Side-chain swaps in a minibinder against a MerR family regulator

The site on this MerR family transcriptional regulator from Bacillales posed a mixed chemical problem. Its helices presented charged side chains beside an exposed aromatic ring, and its loops offered backbone groups that would need partners if shielded from water.

Target sequence: MFTIGQVAKEVGLNIGAVRFYESRGLLEPAARDEHNNRLYTNQEIKWLIFIKCLRETGMSVQEIKKYRNLVNVGTSTLPERIELIQNQKQKLLDEIEEKKSQLIHLDNKLERYFRGENY

Starting binder, 68 residues: SEELRRILEEARELEKYGLVGGTPFANDDPDTLREQAEAQSDDMPPEARALLQSIVDRLLERKRRAAQ

All structures and binding outcomes described here were computed predictions, and none was measured. Each mutant was made from, and compared with, the best design up to that point, called the reference. Swaps were made only in the binder.

With serine in place of Gly18, isoleucine in place of Thr23 and glycine in place of Ala39, the target was predicted to be engaged far worse than by the reference. Gly18 had grazed the target's Gly12 to Asn14 loop, Ala39 had grazed target Gly16 and Phe20, and Thr23 had lacked a steady partner. The mutant could not be placed reliably, and those light contacts singled out no cause.

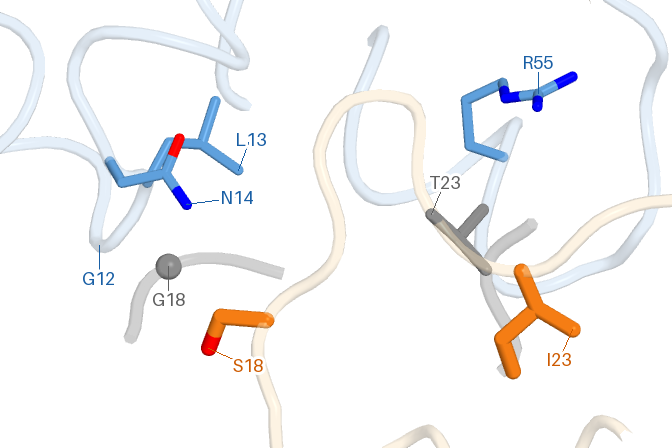
Serine in place of Gly18 and isoleucine in place of Thr23, with old side chains gray, new ones orange, and target Gly12, Leu13, Asn14 and Arg55 blue. Each close-up shows one of several predicted models, with close polar atoms joined by dashes; the discussion ignores those that don't recur across predictions.

The binder with glutamine in place of Asp43 roughly matched the reference in predicted binding and was not kept. Aspartate had rested against target Asn14 and hydrogen-bonded to the backbone of target Ile15 and Gly16. Glutamine simply packed against Asn14 and Ile15, and binder Gln40 lost a hydrogen bond to Asn14, suggesting that these bonds were replaceable.

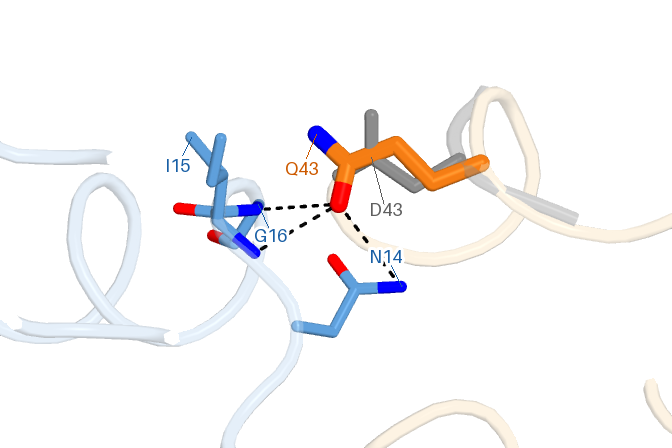
Glutamine in place of Asp43, with target Asn14, Ile15 and Gly16.

With glutamate in place of Asp28, the modelled association deteriorated. Aspartate had formed a salt bridge with target Arg55 and a hydrogen bond to the backbone of target Val61, whereas the mutant had no dependable binding mode. Since the charge was unchanged, the extra methylene probably misplaced the carboxylate.

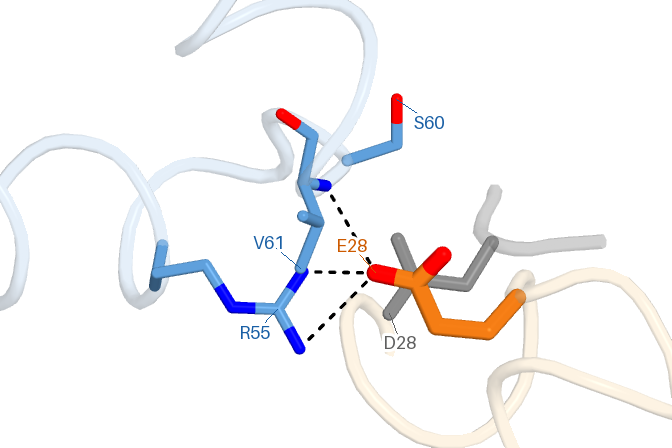
Glutamate in place of Asp28, with target Arg55, Ser60 and Val61.

With arginine in place of Gln36, predicted engagement was far poorer. Glutamine had lain against target Phe20 and hydrogen-bonded to target Arg55. The mutant's position was uncertain, plausibly because arginine brought a positive charge to where Arg55 had found an acceptor.

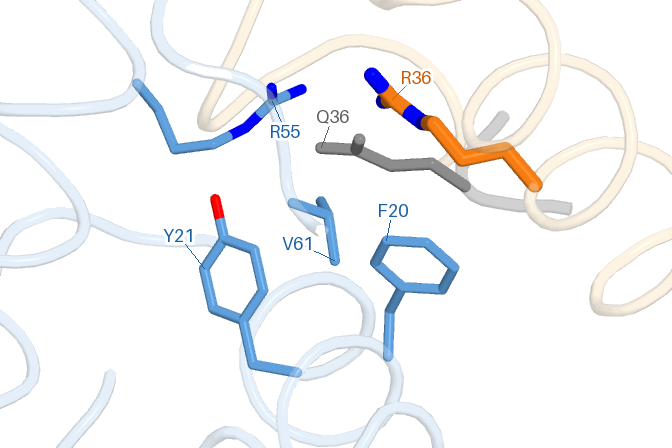
Arginine in place of Gln36, with target Phe20, Tyr21, Arg55 and Val61.

The binder with tryptophan in place of Phe25 was predicted to outbind the reference and replaced it. Phenylalanine had only brushed target Arg55, and tryptophan made no persistent target contact. Binder Ala39 gained packing against target Phe20, while binder Gln40 and Asp43 lost hydrogen bonds to target Asn14 and Ile15, respectively. These changes did not clearly explain the gain.

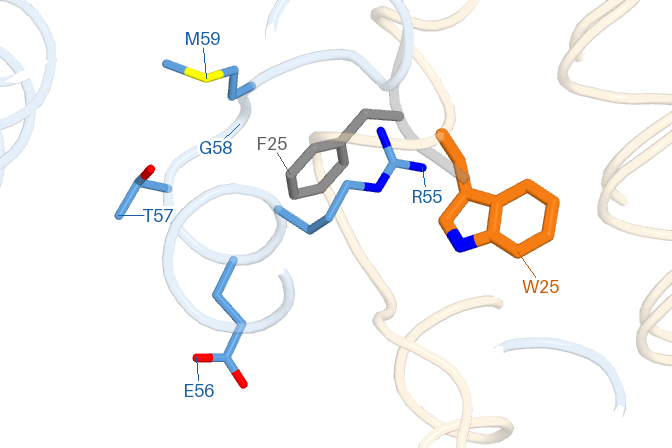
Tryptophan in place of Phe25, with target Arg55 through Met59.

With glutamine in place of Asp28, the computed association weakened sharply. No reliable complex replaced the one in which aspartate had held target Arg55 and Val61. Glutamine is both longer and neutral, so it probably compounded a poor fit with loss of the salt bridge.

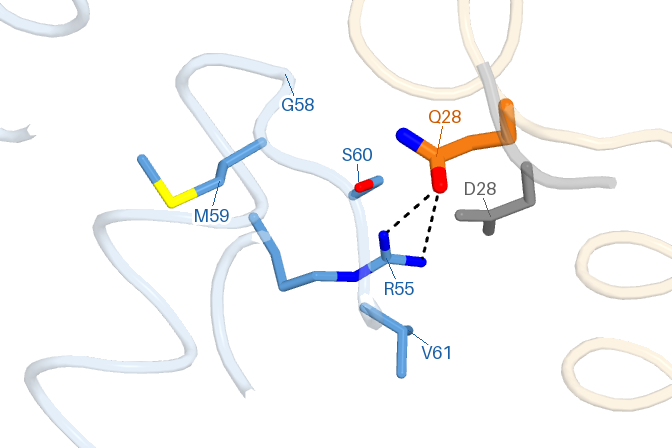
Glutamine in place of Asp28, with target Arg55 and Gly58 through Val61.

With tyrosine in place of Glu35, the target was engaged far less well in the prediction. Glutamate had formed a salt bridge with target Arg24, which a neutral ring could not reproduce. That loss was a likely cause, although the mutant's own contacts were unresolved.

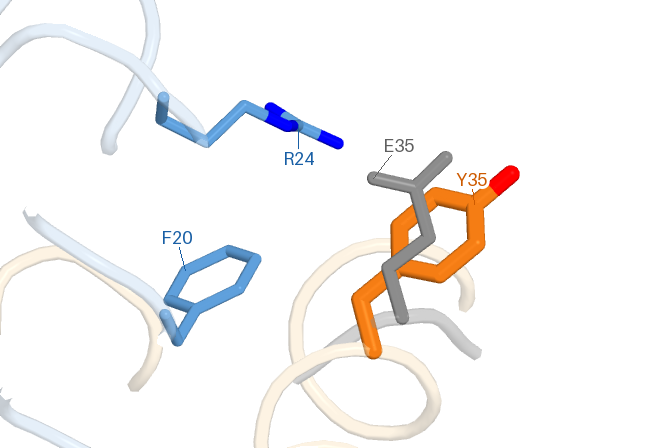
Tyrosine in place of Glu35, overlaid on the reference pose with target Phe20 and Arg24.

The binder with arginine in place of Val20, phenylalanine in place of Gln36 and valine in place of Ala39 was predicted to fall far short of the reference. Val20 had packed against target Arg55 and Glu56, the other two against target Phe20, and Gln36 had also hydrogen-bonded to Arg55. No trustworthy pose emerged. Charge repulsion or the missing hydrogen bond may have contributed.

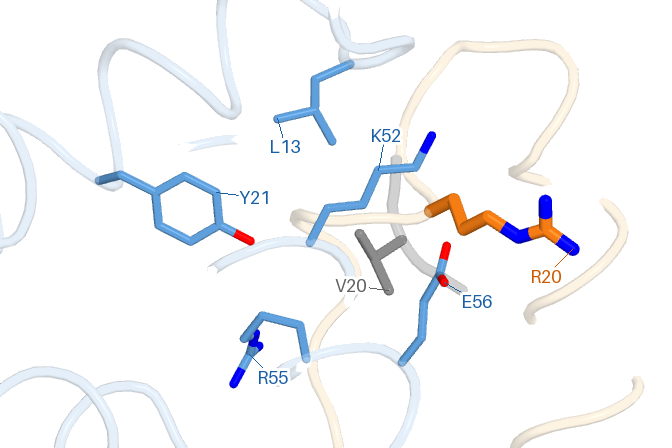
Arginine in place of Val20, with target Lys52, Arg55 and Glu56.

With glutamate in place of Val20, leucine in place of Ala39 and lysine in place of Asp43, the modelled association deteriorated greatly. The old residues had met the target at Arg55 and Glu56, at Phe20, and at Asn14 and Gly16, respectively. With the site altered throughout and the mutant's placement uncertain, the effects could not be separated.

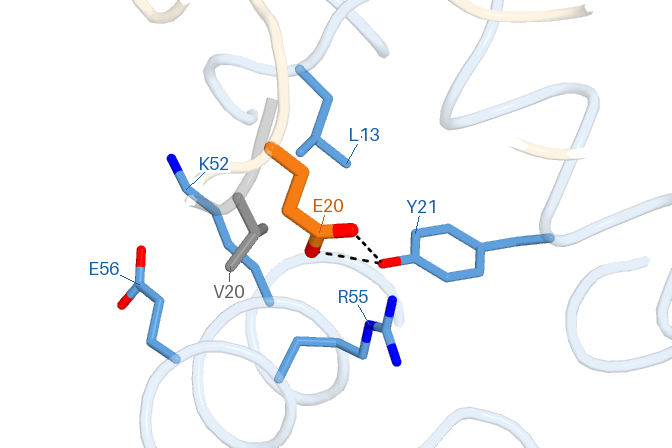
Glutamate in place of Val20, with target Lys52, Arg55 and Glu56.

With phenylalanine in place of Ala39, predicted engagement improved, and this mutant became the reference. Alanine had reached only target Phe20, whereas the ring covered target Gly16, Arg19, Phe20 and Ser23. Because glycine has no side chain, this helix face probably left room for a broad, flat group beside Phe20.

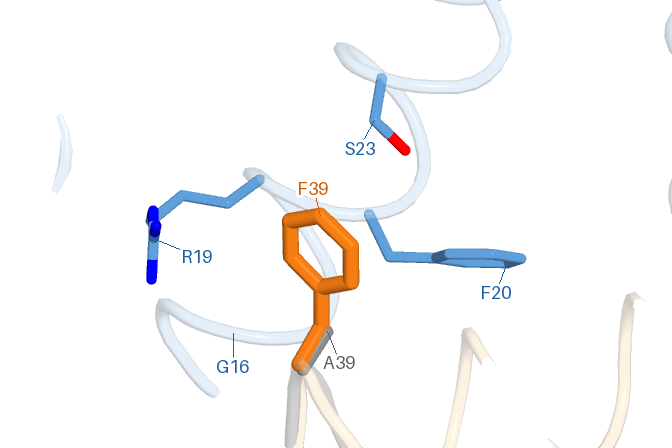
Phenylalanine in place of Ala39, with target Gly16, Arg19, Phe20 and Ser23.

The binder with phenylalanine in place of Gly18 was predicted to underperform the reference by a wide margin. Glycine had made a backbone-to-backbone hydrogen bond with target Asn14, but phenylalanine found no lasting partner. The binder shifted, gaining packing at target Ser60 and Asn14, while its Val20 left target Arg55 and Glu56 and its Pro24 left Arg55. The loop may have needed glycine's small size or flexibility.

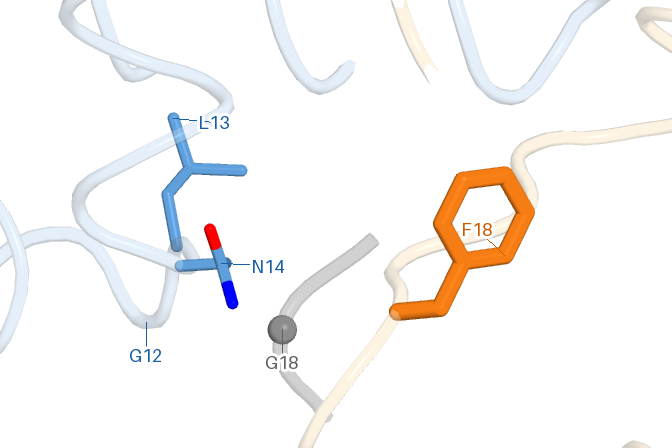
Phenylalanine in place of Gly18, with target Gly12, Leu13 and Asn14.

With serine in place of Asn27, leucine in place of Glu35 and alanine in place of Gln40, the computed association declined steeply. Asn27 had hydrogen-bonded to the backbone of target Gly58, Glu35 had met target Phe20 and Arg24, and Gln40 target Asn14 and Ala17. The new complex was ill defined. Removing the Arg24 salt bridge again coincided with a loss, though it was not isolated here.

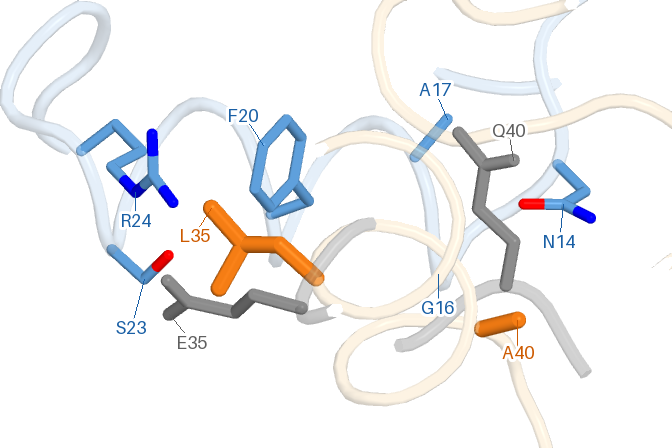
Leucine in place of Glu35 and alanine in place of Gln40, overlaid on the reference pose with target Asn14, Ala17, Phe20 and Arg24.

With leucine in place of Tyr17, glutamate in place of Leu19 and leucine in place of Phe39, the target was predicted to be engaged far worse. The Tyr17 backbone had hydrogen-bonded to target Asn14, which Leu19 had scarcely reached. Phe39 had made the broadest contact, across target Gly16, Arg19, Phe20 and Ser23, making its removal a plausible contributor, but no reliable pose confirmed this.

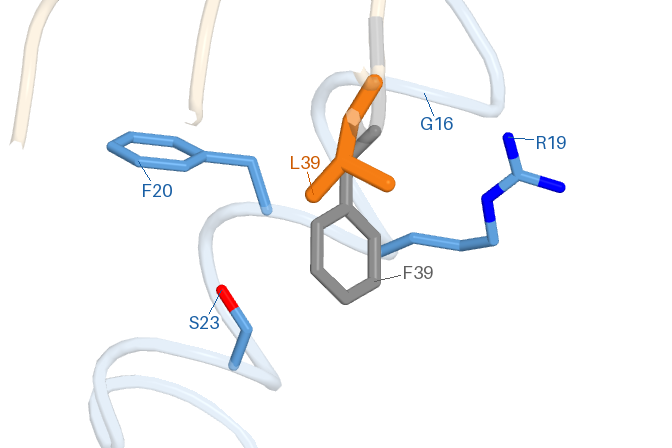
Leucine in place of Phe39, with target Gly16, Arg19, Phe20 and Ser23.

The binder with methionine in place of Leu19, tyrosine in place of Asn27 and lysine in place of Asp28 trailed far behind the reference in predicted binding. Leu19 had been marginal, but Asn27 and Asp28 had held the target backbone at Gly58 and Val61. The mutant's arrangement was unclear. Reversing the charge that faced target Arg55 probably hurt, though the other swaps may have too.

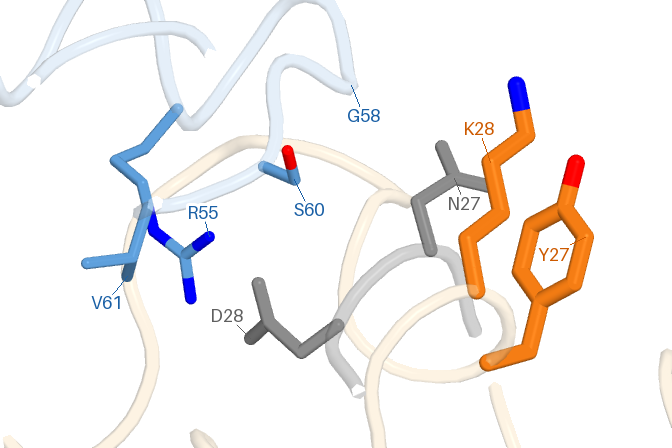
Lysine in place of Asp28 and tyrosine in place of Asn27, overlaid on the reference pose with target Arg55, Gly58, Ser60 and Val61.

With serine in place of Asp28, the modelled association worsened greatly, and the binder could not be positioned with confidence. A short, neutral hydroxyl side chain was presumably unable to replace aspartate's links to target Arg55 and Val61.

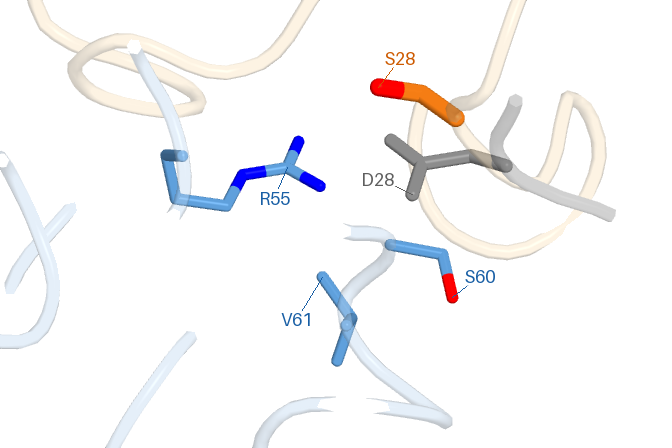
Serine in place of Asp28, overlaid on the reference pose with target Arg55, Ser60 and Val61.

With proline in place of Thr23, glycine in place of Pro24 and tyrosine in place of Phe39, the target was predicted to be engaged better, and all three swaps entered the reference. Binder position 23 moved its packing from target Gly58 to Glu56. Position 24 exchanged packing against target Arg55 and Gly58 for hydrogen bonds from its backbone to Arg55, perhaps helped by glycine's amide hydrogen, which proline lacks. Tyrosine kept the same partners as phenylalanine. Elsewhere, binder Arg12 formed a salt bridge with target Glu56, binder Glu15 brought a like charge near that residue, and binder Val20 left target Arg55 and Glu56 for Leu13. No swap could be credited alone.

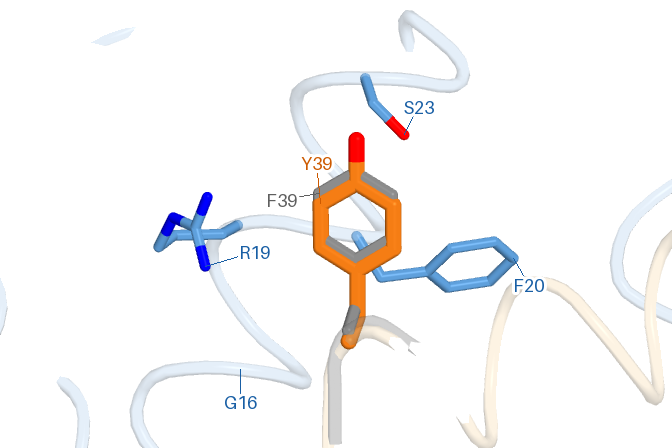
Tyrosine in place of Phe39, with target Gly16, Arg19, Phe20 and Ser23.

The binder with asparagine in place of Asp28 was predicted to underperform the reference severely. Asparagine kept the hydrogen bond to the target Val61 backbone but lost the salt bridge to target Arg55, and renewed packing of binder Val20 against Arg55 did not compensate. Because the two side chains are nearly identical in shape, this pointed to the charge itself.

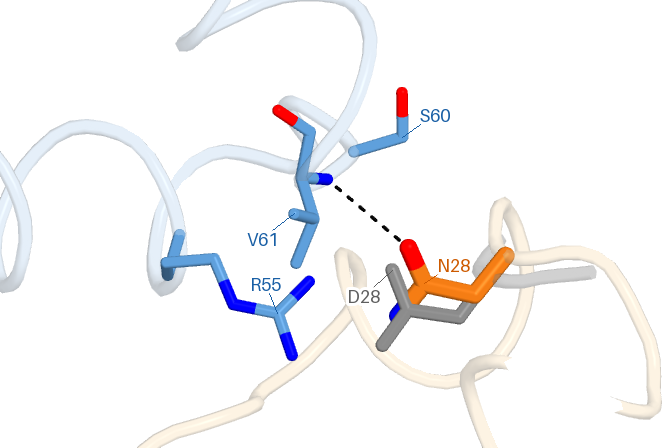
Asparagine in place of Asp28, with target Arg55, Ser60 and Val61.

With leucine in place of Tyr39, the computed association deteriorated sharply. Leucine retained target Phe20 but missed Gly16, Arg19 and Ser23, and binder Val20 lost contact with target Lys52. Hydrophobicity without the ring's breadth was apparently insufficient.

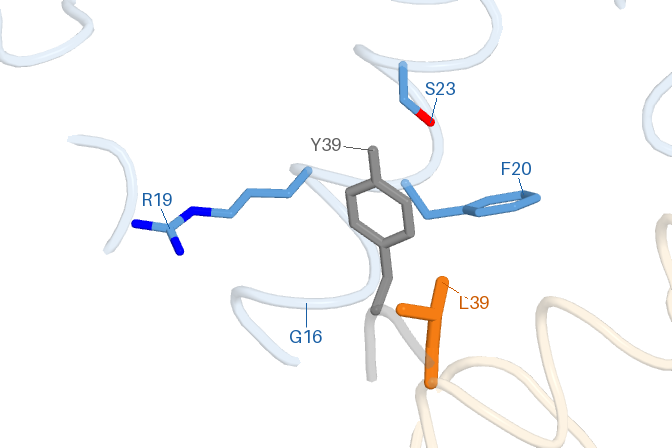
Leucine in place of Tyr39, with target Gly16, Arg19, Phe20 and Ser23.

With histidine in place of Tyr39, predicted engagement was far worse. Histidine still covered target Gly16, Arg19 and Phe20 but no longer reached Ser23, while binder Val20 gained contact with target Tyr21. The smaller, more polar ring probably filled this surface less well.

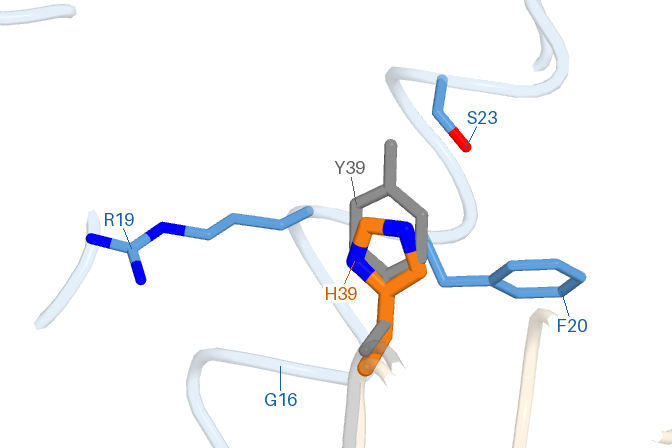
Histidine in place of Tyr39, with target Gly16, Arg19, Phe20 and Ser23.

The best design overall differed from the start by Pro23, Gly24, Trp25 and Tyr39. It was predicted to bind far better than the starting binder, with a confidently modelled interface.

Final sequence: SEELRRILEEARELEKYGLVGGPGWANDDPDTLREQAEYQSDDMPPEARALLQSIVDRLLERKRRAAQ

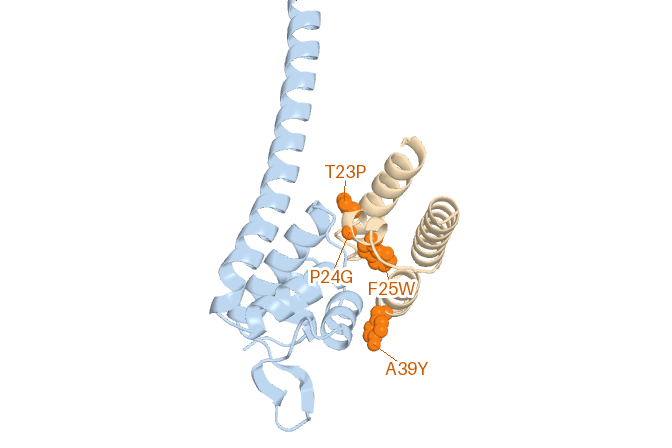
The whole final complex, with the target pale blue, the binder pale orange and the side chains that differ from the start as orange spheres.

The predictions favored a binder that paired acids with the target's arginines and laid a large ring beside its Phe20. Binder position 28 needed aspartate, apparently for both charge and length, to join target Arg55 and the Val61 backbone. Position 39 did best with phenylalanine or tyrosine across target Gly16, Arg19, Phe20 and Ser23. On fewer tests, the predictions also favored keeping binder Glu35 opposite target Arg24, binder Gln36 against target Phe20 and Arg55, and binder Gly18 beside target Asn14. In the binder, Trp25 helped for unclear reasons, Pro23 and Gly24 were supported only together with Tyr39, and position 43 tolerated glutamine. The swaps to avoid were neutral or longer residues at 28, leucine or histidine at 39, arginine at 36, loss of the acid at 35 and bulk at 18.